Student: The target is a bacterial methylated-DNA-[protein]-cysteine S-methyltransferase DNA binding domain-containing protein: MNKFTERTIKIILSIPAGKIMTYGQIARLAGNPRAARQVVRILHAISHIHHLPWHRVVNAKGEIAIKDDESRFIQVALLKKEGVEFDGNGRILMEKYLNEPDEIDFREKGS

The starting binder is this nanobody: QLQLVESGGGLVQAGGSLRLSCTASGFTLEMGWFRQGPGKEREFVASISGIGGSTYYADSVKGRFTISRDNAKNTLYLQMNSLKSEDTAVYYCAAIRLISDPFLKPKIYWGKGTRVTVSS

Predicted starting complex, target first:
């Protein structure tokens, strides 16, 4: 598993319940601000293996970007269970729920 | 095991109205309606959250359909007004059960469906 993927997993696992992050935000913090689509691919490929809180990741507009209607239905339910509010257009109130970590420690154990 | 039982489907003329019901055998976190028209994939129609009652509608039904629920009866409703031939489909009740085990992946529970036919 490459370093970008490992960092992406760590960042996603760090999102608290009731908070969200965007694909672009995660890509930037993982070391490649242009790799938002790679974050999407990582989530799709390995969320079940690592039990990732994939539902806490949305696009920059605060919208659920998943095209599959059933997966959207699940994501909405999980976010509402955590107390995340949507506005009348189906967008998350980003100023209230966006998780903005100042710094994430990627130091590897084994030193 | 969550069970969902739909009722209220039938034949109705275009411009008419129909009310669907779905009774759940237990508490649900999110409930909604999906539909599958002839030769089409199953698509989202509307959803409503358990407590608080926030709703969301597909663009194709907004302003014509109203979703509601009665938590005391564990019953979900879909009021369908101004029906069009394009609304002809099997309508499925969908729900997500509250899961206390954090290691279980949530899944959608489905009813068997109720047929709605809108004639010209």

Tutor: All structures and binding outcomes here are computational estimates, not measurements.

Student: The first variant makes the binder replacements p.Glu30Val, p.Gly32Leu and p.Pro106Met. Glu30 touches target Phe73 and Ala77 and salt-bridges target Lys80, Gly32 grazes target Phe73, and Pro106 rests on target Ile74 and Leu78. Does predicted binding match, exceed or fall short of the starting reference?

Tutor: It falls far short, with no reliable placement on the target. Losing the salt bridge or crowding target Phe73 could be responsible.

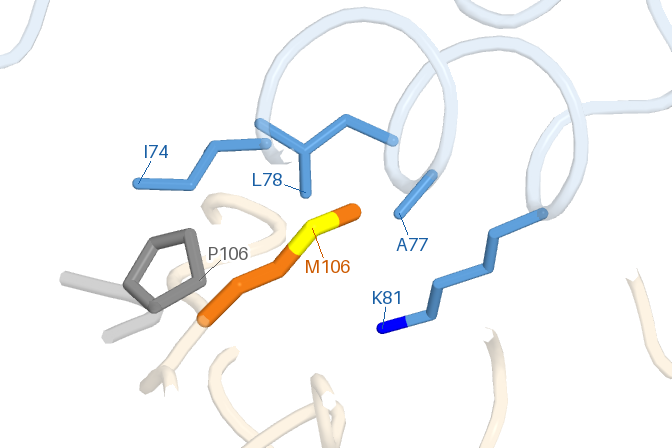
The p.Pro106Met replacement is overlaid on the earlier pose near target Ile74 and Leu78, with the old side chain gray, the new orange and target residues blue. In every panel, a dashed line is a polar contact in that particular model; the discussion ignores those that don't recur across predictions.

Student: Ile96 contacts target Phe73, Ile74 and Ala77, Ile99 makes a backbone hydrogen bond to target Lys81, and Ile108 meets target Glu70, Phe73 and Ile74. Which way do p.Ile96Leu, p.Ile99Leu and p.Ile108Val push predicted binding?

Tutor: Downward, and the pose is uncertain. All three remain hydrophobic, so shape may matter here.

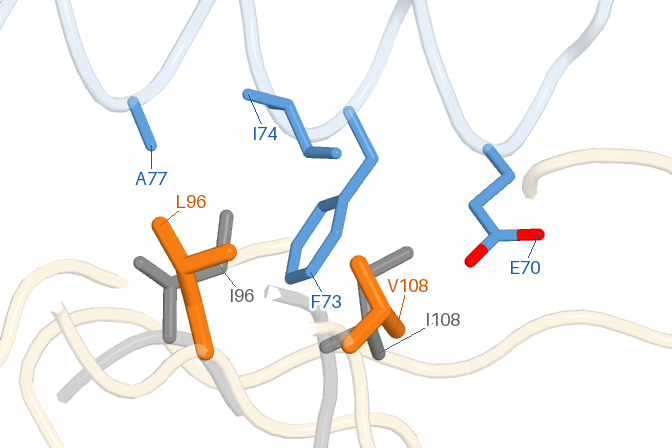
The p.Ile108Val and p.Ile96Leu replacements appear beside target Phe73 and Ile74.

Student: Is predicted binding lower or higher after p.Ile96Gly, p.Arg97Lys and p.Asp101Pro? Only Ile96 has steady contacts, around target Phe73.

Tutor: Much lower, without a dependable pose. Glycine probably leaves a hydrophobic gap, though the proline could also distort the binder's loop.

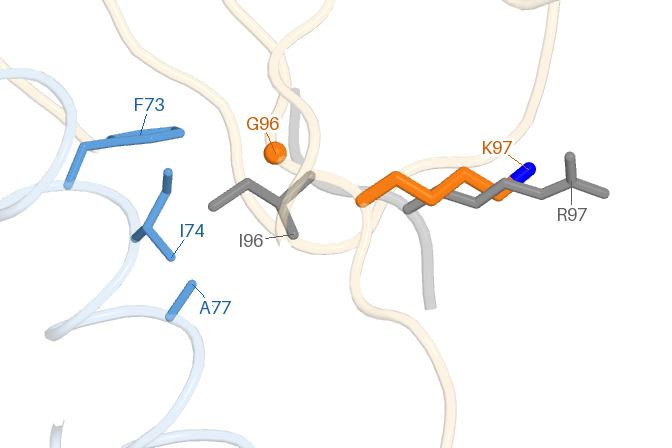
The p.Ile96Gly and p.Arg97Lys replacements are shown with target Phe73, Ile74 and Ala77.

Student: With p.Ile96Phe and p.Ile108Arg replacing both isoleucines over target Phe73 and Ile74, does the variant retain, exceed or fall short of the reference's binding?

Tutor: It is predicted to fall far short, and its placement is unresolved. A bulky ring and a charge may fit this hydrophobic patch poorly, even with target Glu70 nearby.

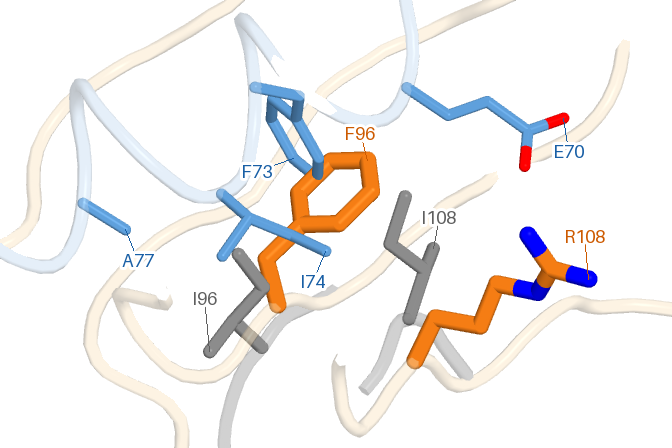
The p.Ile108Arg and p.Ile96Phe replacements are overlaid on the earlier pose near target Glu70, Phe73 and Ile74.

Student: Gly32 and Ala95 skim target Phe73, while Leu98 leans on target Lys81. Where do p.Gly32Met, p.Ala95Phe and p.Leu98Trp send modelled binding?

Tutor: Sharply downward, with no trustworthy pose. Every replacement adds bulk, which suggests crowding.

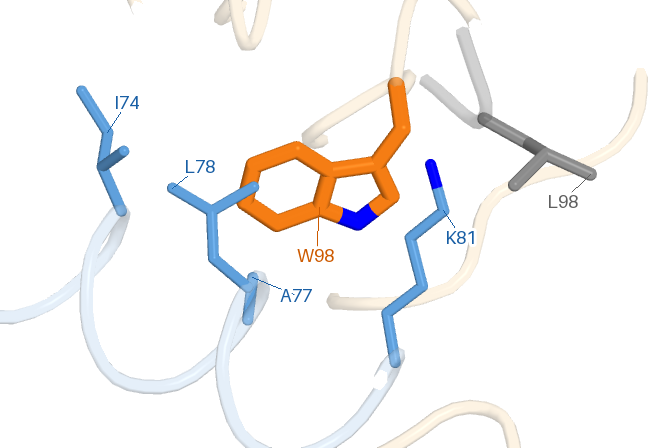
The p.Leu98Trp replacement is overlaid on the earlier pose near target Leu78 and Lys81.

Student: Is binding lower or higher with just p.Ile96Leu and p.Ile108Val, at the isoleucines covering target Phe73 and Ile74?

Tutor: Lower in the prediction, again with uncertain placement. The pair is unfavorable in this background even when binder Ile99 is kept.

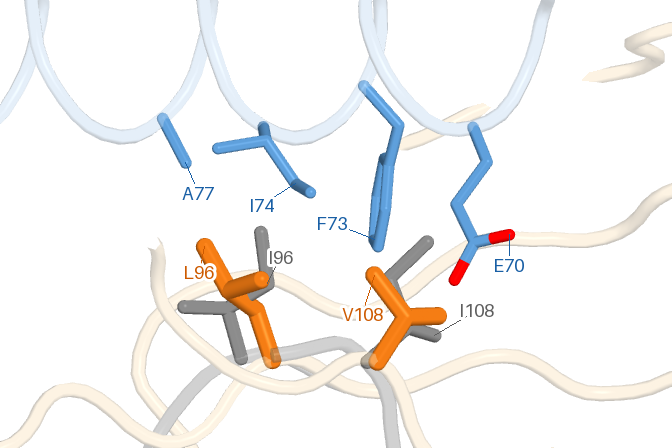
The p.Ile108Val and p.Ile96Leu replacements appear with target Glu70, Phe73, Ile74 and Ala77.

Student: Met31 brushes target Phe73, while Pro102 and Phe103 lack steady contacts. Do p.Met31Leu, p.Pro102Asn and p.Phe103Ile leave binding level with, above or below the reference?

Tutor: Predicted binding exceeds it, and this becomes the reference. Leu31 still brushes target Phe73 and Asn102 has no regular partner, but Ile103 meets target Leu78. Leu104 reaches target His51, and Ser54 gains a backbone hydrogen bond to target Lys80, while binder Ser49 and Ile99 lose contacts. The loop may settle better, though no single replacement can take the credit.

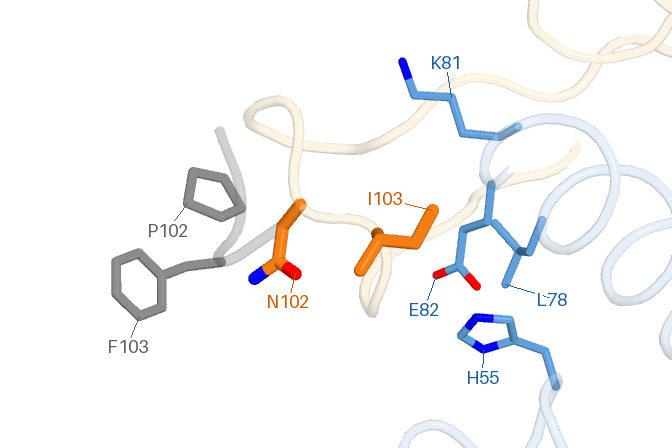
The p.Phe103Ile and p.Pro102Asn replacements appear near target Leu78, Lys81 and Glu82, with the old binder overlaid on the new pose.

Student: Leu29 touches target Lys81, Gly32 grazes target Phe73, and Pro106 covers target Ile74 and Leu78. Which way do p.Leu29Phe, p.Gly32Ile and p.Pro106Ala push computed binding?

Tutor: Far downward, leaving the pose unsettled. Each variant enlarging binder Gly32 fares badly, hinting at limited room, although other replacements always accompany it.

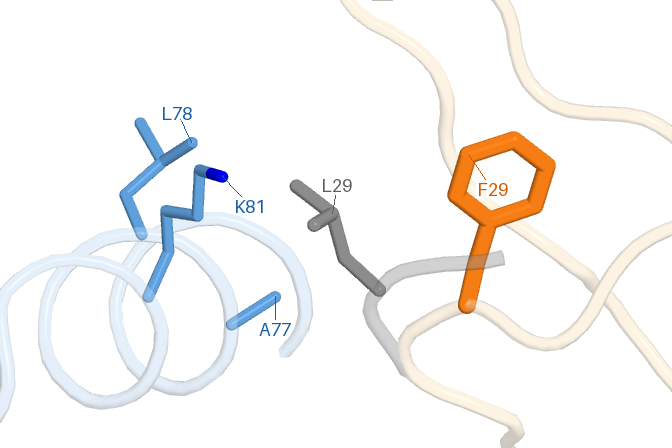
The p.Leu29Phe replacement is overlaid on the earlier pose near target Ala77 and Lys81.

Student: Ser54 hydrogen-bonds to target Lys80, Tyr56 lies against target Val76 and Gly90, and Ile103 meets target Leu78. Is predicted binding lower or higher after p.Ser54Trp, p.Tyr56Thr and p.Ile103His?

Tutor: Lower. Trp54 touches target Lys80 and Glu85 without the hydrogen bonds, Thr56 only skims that lysine, and His103 contacts target His51, which binder Leu104 loses. The new contacts apparently cannot make up for the lost polar bonds and hydrophobic cover.

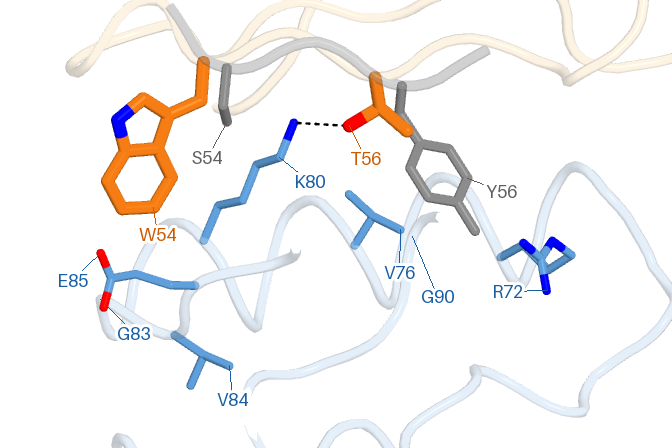
The p.Ser54Trp and p.Tyr56Thr replacements appear with target Val76, Lys80 and Glu85.

Student: Ser47 contacts target Phe73, Ala95 has no steady partner, and Ile103 touches target Leu78. With p.Ser47Trp, p.Ala95Tyr and p.Ile103Met, does expected binding match, exceed or trail the reference?

Tutor: It trails badly, and the binder sits differently. Trp47 meets target Ile74, Met103 meets target Tyr23, and Tyr95 makes no lasting contact. The larger rings may prevent the original fit.

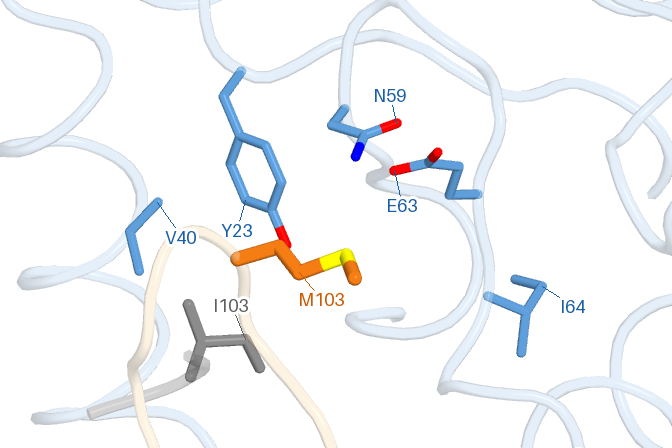
The p.Ile103Met replacement appears near target Tyr23, with the old binder overlaid on the new pose.

Student: Ile96 sits against target Phe73, Ile74 and Ala77, and Pro106 against target Ile74 and Leu78. In which direction do p.Ile96Leu and p.Pro106Tyr move predicted binding?

Tutor: Upward, so both join the reference. Leu96 keeps target Phe73 and Ile74, and Tyr106 touches target Ile74. Elsewhere, Tyr56 gains target Arg72 and Lys62 gains target Asn89, while Ser54 loses a hydrogen bond to target Lys80. The local contacts do not explain the gain; a small shift across the interface might.

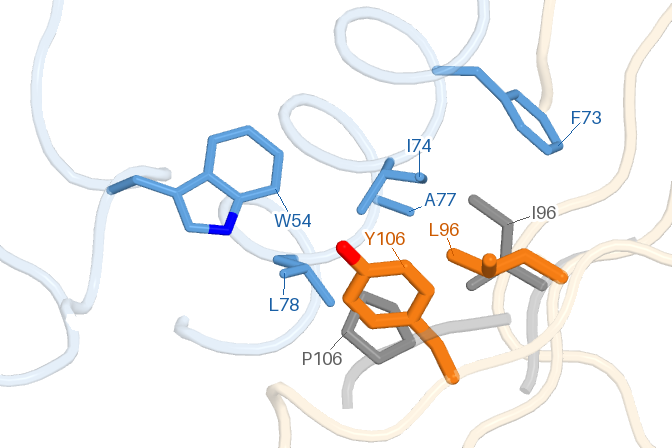
The p.Ile96Leu and p.Pro106Tyr replacements are shown with target Phe73, Ile74 and Leu78.

Student: Thr28 and Gly52 lack steady contacts, while Ile108 touches target Glu70, Phe73 and Ile74. Is modelled binding lower or higher after p.Thr28Ala, p.Gly52Thr and p.Ile108Val?

Tutor: Higher, making this the reference. Ala28 and Thr52 still lack partners, and Val108 keeps the same ones. Leu104 adds target Pro53, while Arg42 loses its salt bridge to target Glu70. The cause is unclear, but binder Leu96 and Val108, unfavorable together earlier, now coexist in an improved design, so their effect may depend on the surrounding sequence.

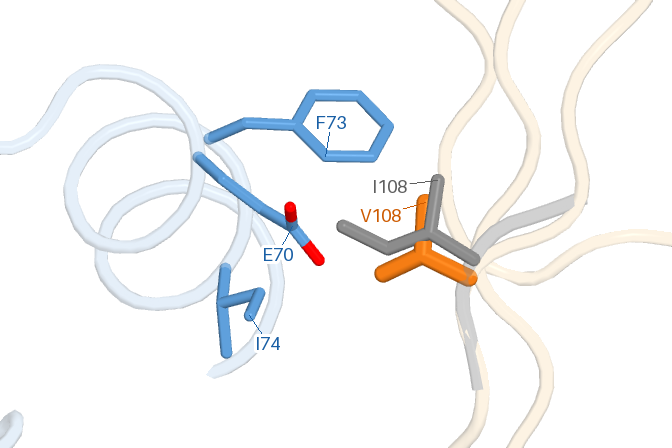
The p.Ile108Val replacement appears beside target Glu70, Phe73 and Ile74.

Student: Ile48 grazes target Lys80, and Ala94 rests against target Phe73. With p.Ile48Gln and p.Ala94Leu, does predicted binding equal, exceed or fall short of the reference?

Tutor: It falls short. Both positions keep their partners, and Lys62 gains a hydrogen bond to the backbone of target Gly88, but Val108 loses target Phe73. The larger Leu94 may nudge it off that ring.

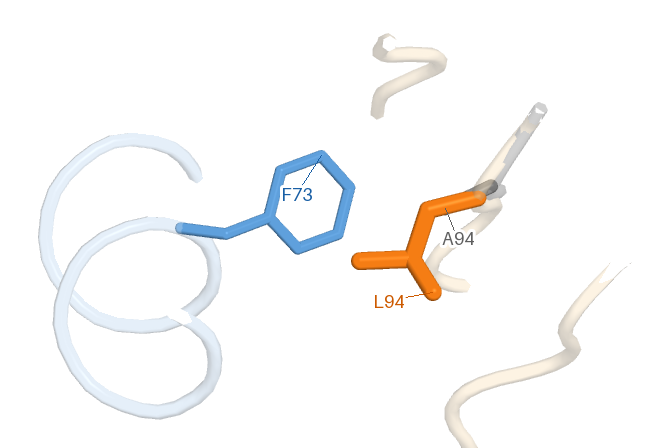
The p.Ala94Leu replacement is shown beside target Phe73.

Student: Ala95 lightly touches target Phe73, and Leu104 lies on target His51 and Pro53. Which way do p.Ala95Tyr and p.Leu104Arg push computed binding?

Tutor: Steeply downward. Tyr95 still only skims the ring. Arg104 keeps target His51 and hydrogen-bonds to its backbone, but loses target Pro53. Despite new polar contacts elsewhere, Phe44 loses its backbone hydrogen bond to target Asp69, and Phe34 loses target Glu70. Extra polar bonds seemingly cannot offset a disturbed fit.

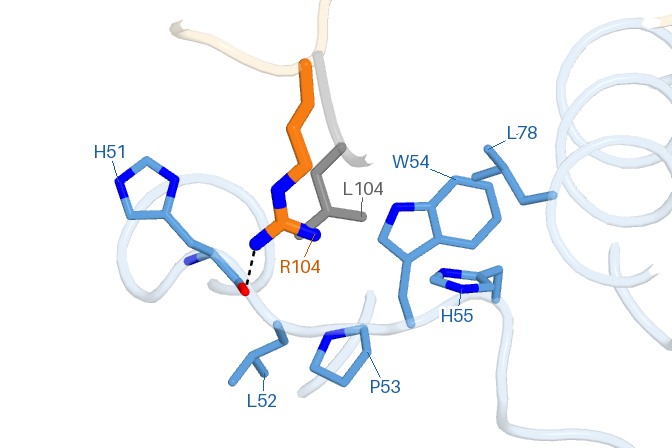
The p.Leu104Arg replacement appears near target His51 and Pro53.

Student: Ser49 brushes target Lys80, and Tyr106 covers target Ile74 and Leu78. Is predicted binding lower or higher after p.Ser49Asn and p.Tyr106Phe?

Tutor: Much lower, with no reliable pose to explain it. Asparagine may crowd its site, or the tyrosine hydroxyl may matter.

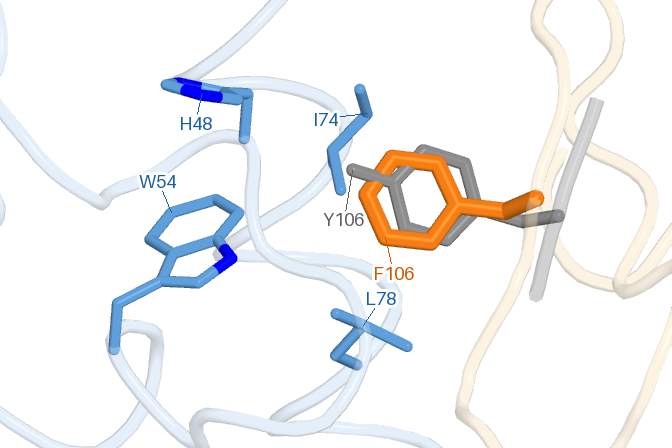
The p.Tyr106Phe replacement is shown with target His48, Trp54, Ile74 and Leu78.

Student: Leu29 touches target Lys81, and Tyr56 nestles among target Ile64, Arg72, Val76, Phe86 and Gly90. With p.Leu29Asp and p.Tyr56Leu, does expected binding match, exceed or fall short of the reference?

Tutor: It falls far short. Asp29 forms a salt bridge with target Lys81, but Leu56 loses target Ile64 and Arg72, and binder Phe34 and Phe44 also lose contacts. Leucine probably fills the pocket less well, and an exposed salt bridge may repay little.

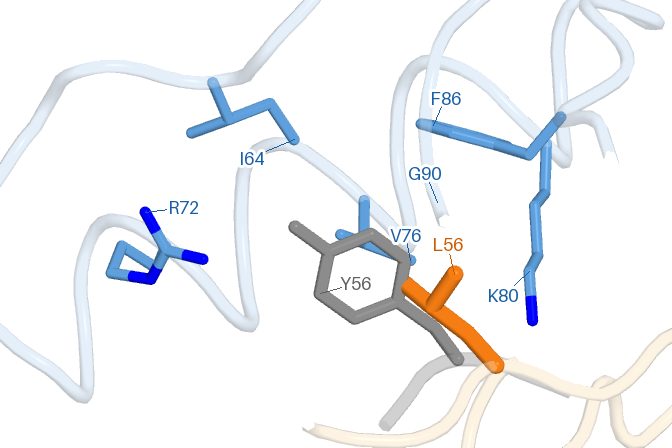
The p.Tyr56Leu replacement appears among target Ile64, Arg72, Val76 and Phe86.

Student: Glu30 lies along target Phe73, Ala77 and Lys80, salt-bridging the lysine, while Ile103 contacts target Leu78, Lys81 and Glu82. Where do p.Glu30Gly and p.Ile103Glu send predicted binding?

Tutor: Far downward. Gly30 merely grazes target Phe73 and Ala77, Glu103 only brushes target His51, and binder Leu104 loses that histidine. Likely costs are the missing salt bridge and an acid replacing a hydrophobic side chain near target Glu82.

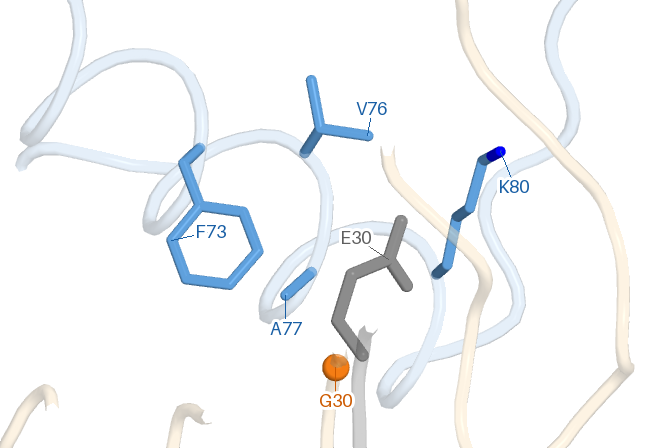
The p.Glu30Gly replacement is shown with target Phe73, Ala77 and Lys80.

Student: Which design is best overall?

Tutor: The reference carrying p.Thr28Ala, p.Met31Leu, p.Gly52Thr, p.Ile96Leu, p.Pro102Asn, p.Phe103Ile, p.Pro106Tyr and p.Ile108Val. It has a confidently modelled interface and is predicted to bind far better than the start.

Its sequence is: QLQLVESGGGLVQAGGSLRLSCTASGFALELGWFRQGPGKEREFVASISGITGSTYYADSVKGRFTISRDNAKNTLYLQMNSLKSEDTAVYYCAALRLISDNILKYKVYWGKGTRVTVSS

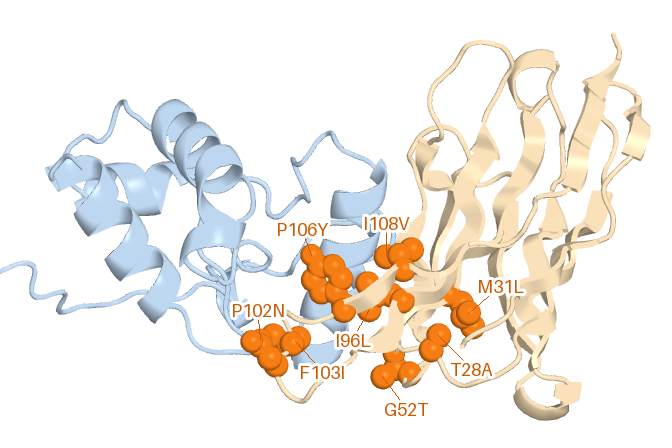
The final complex shows the target in pale blue and the binder in pale orange, with side chains that differ from the start as orange spheres.

Student: What does this target want from a binder?

Tutor: The predictions favor closely fitted hydrophobic cover for the target helix bearing Phe73, Ile74 and Leu78. The binder supplies aromatic Phe34, Phe44 and Tyr106, aliphatic Leu96, Ile103 and Val108, and small Ser47 and Ala94.

Around that core, they favor an acid at binder position 30 and a backbone hydrogen bond from Ser54, both engaging target Lys80. They also favor tyrosine at 56 against target Val76 and Phe86, leucine at 104 against target His51 and Pro53, and Phe44's backbone bond to target Asp69.

They disfavor bulk at binder positions 32, 47, 94 and 95, charge at 103, 104 and 108, and trimming Glu30 or Tyr56. Because the replacements come in groups, these preferences are inferences, but together they favor a snug fit over added size or charge.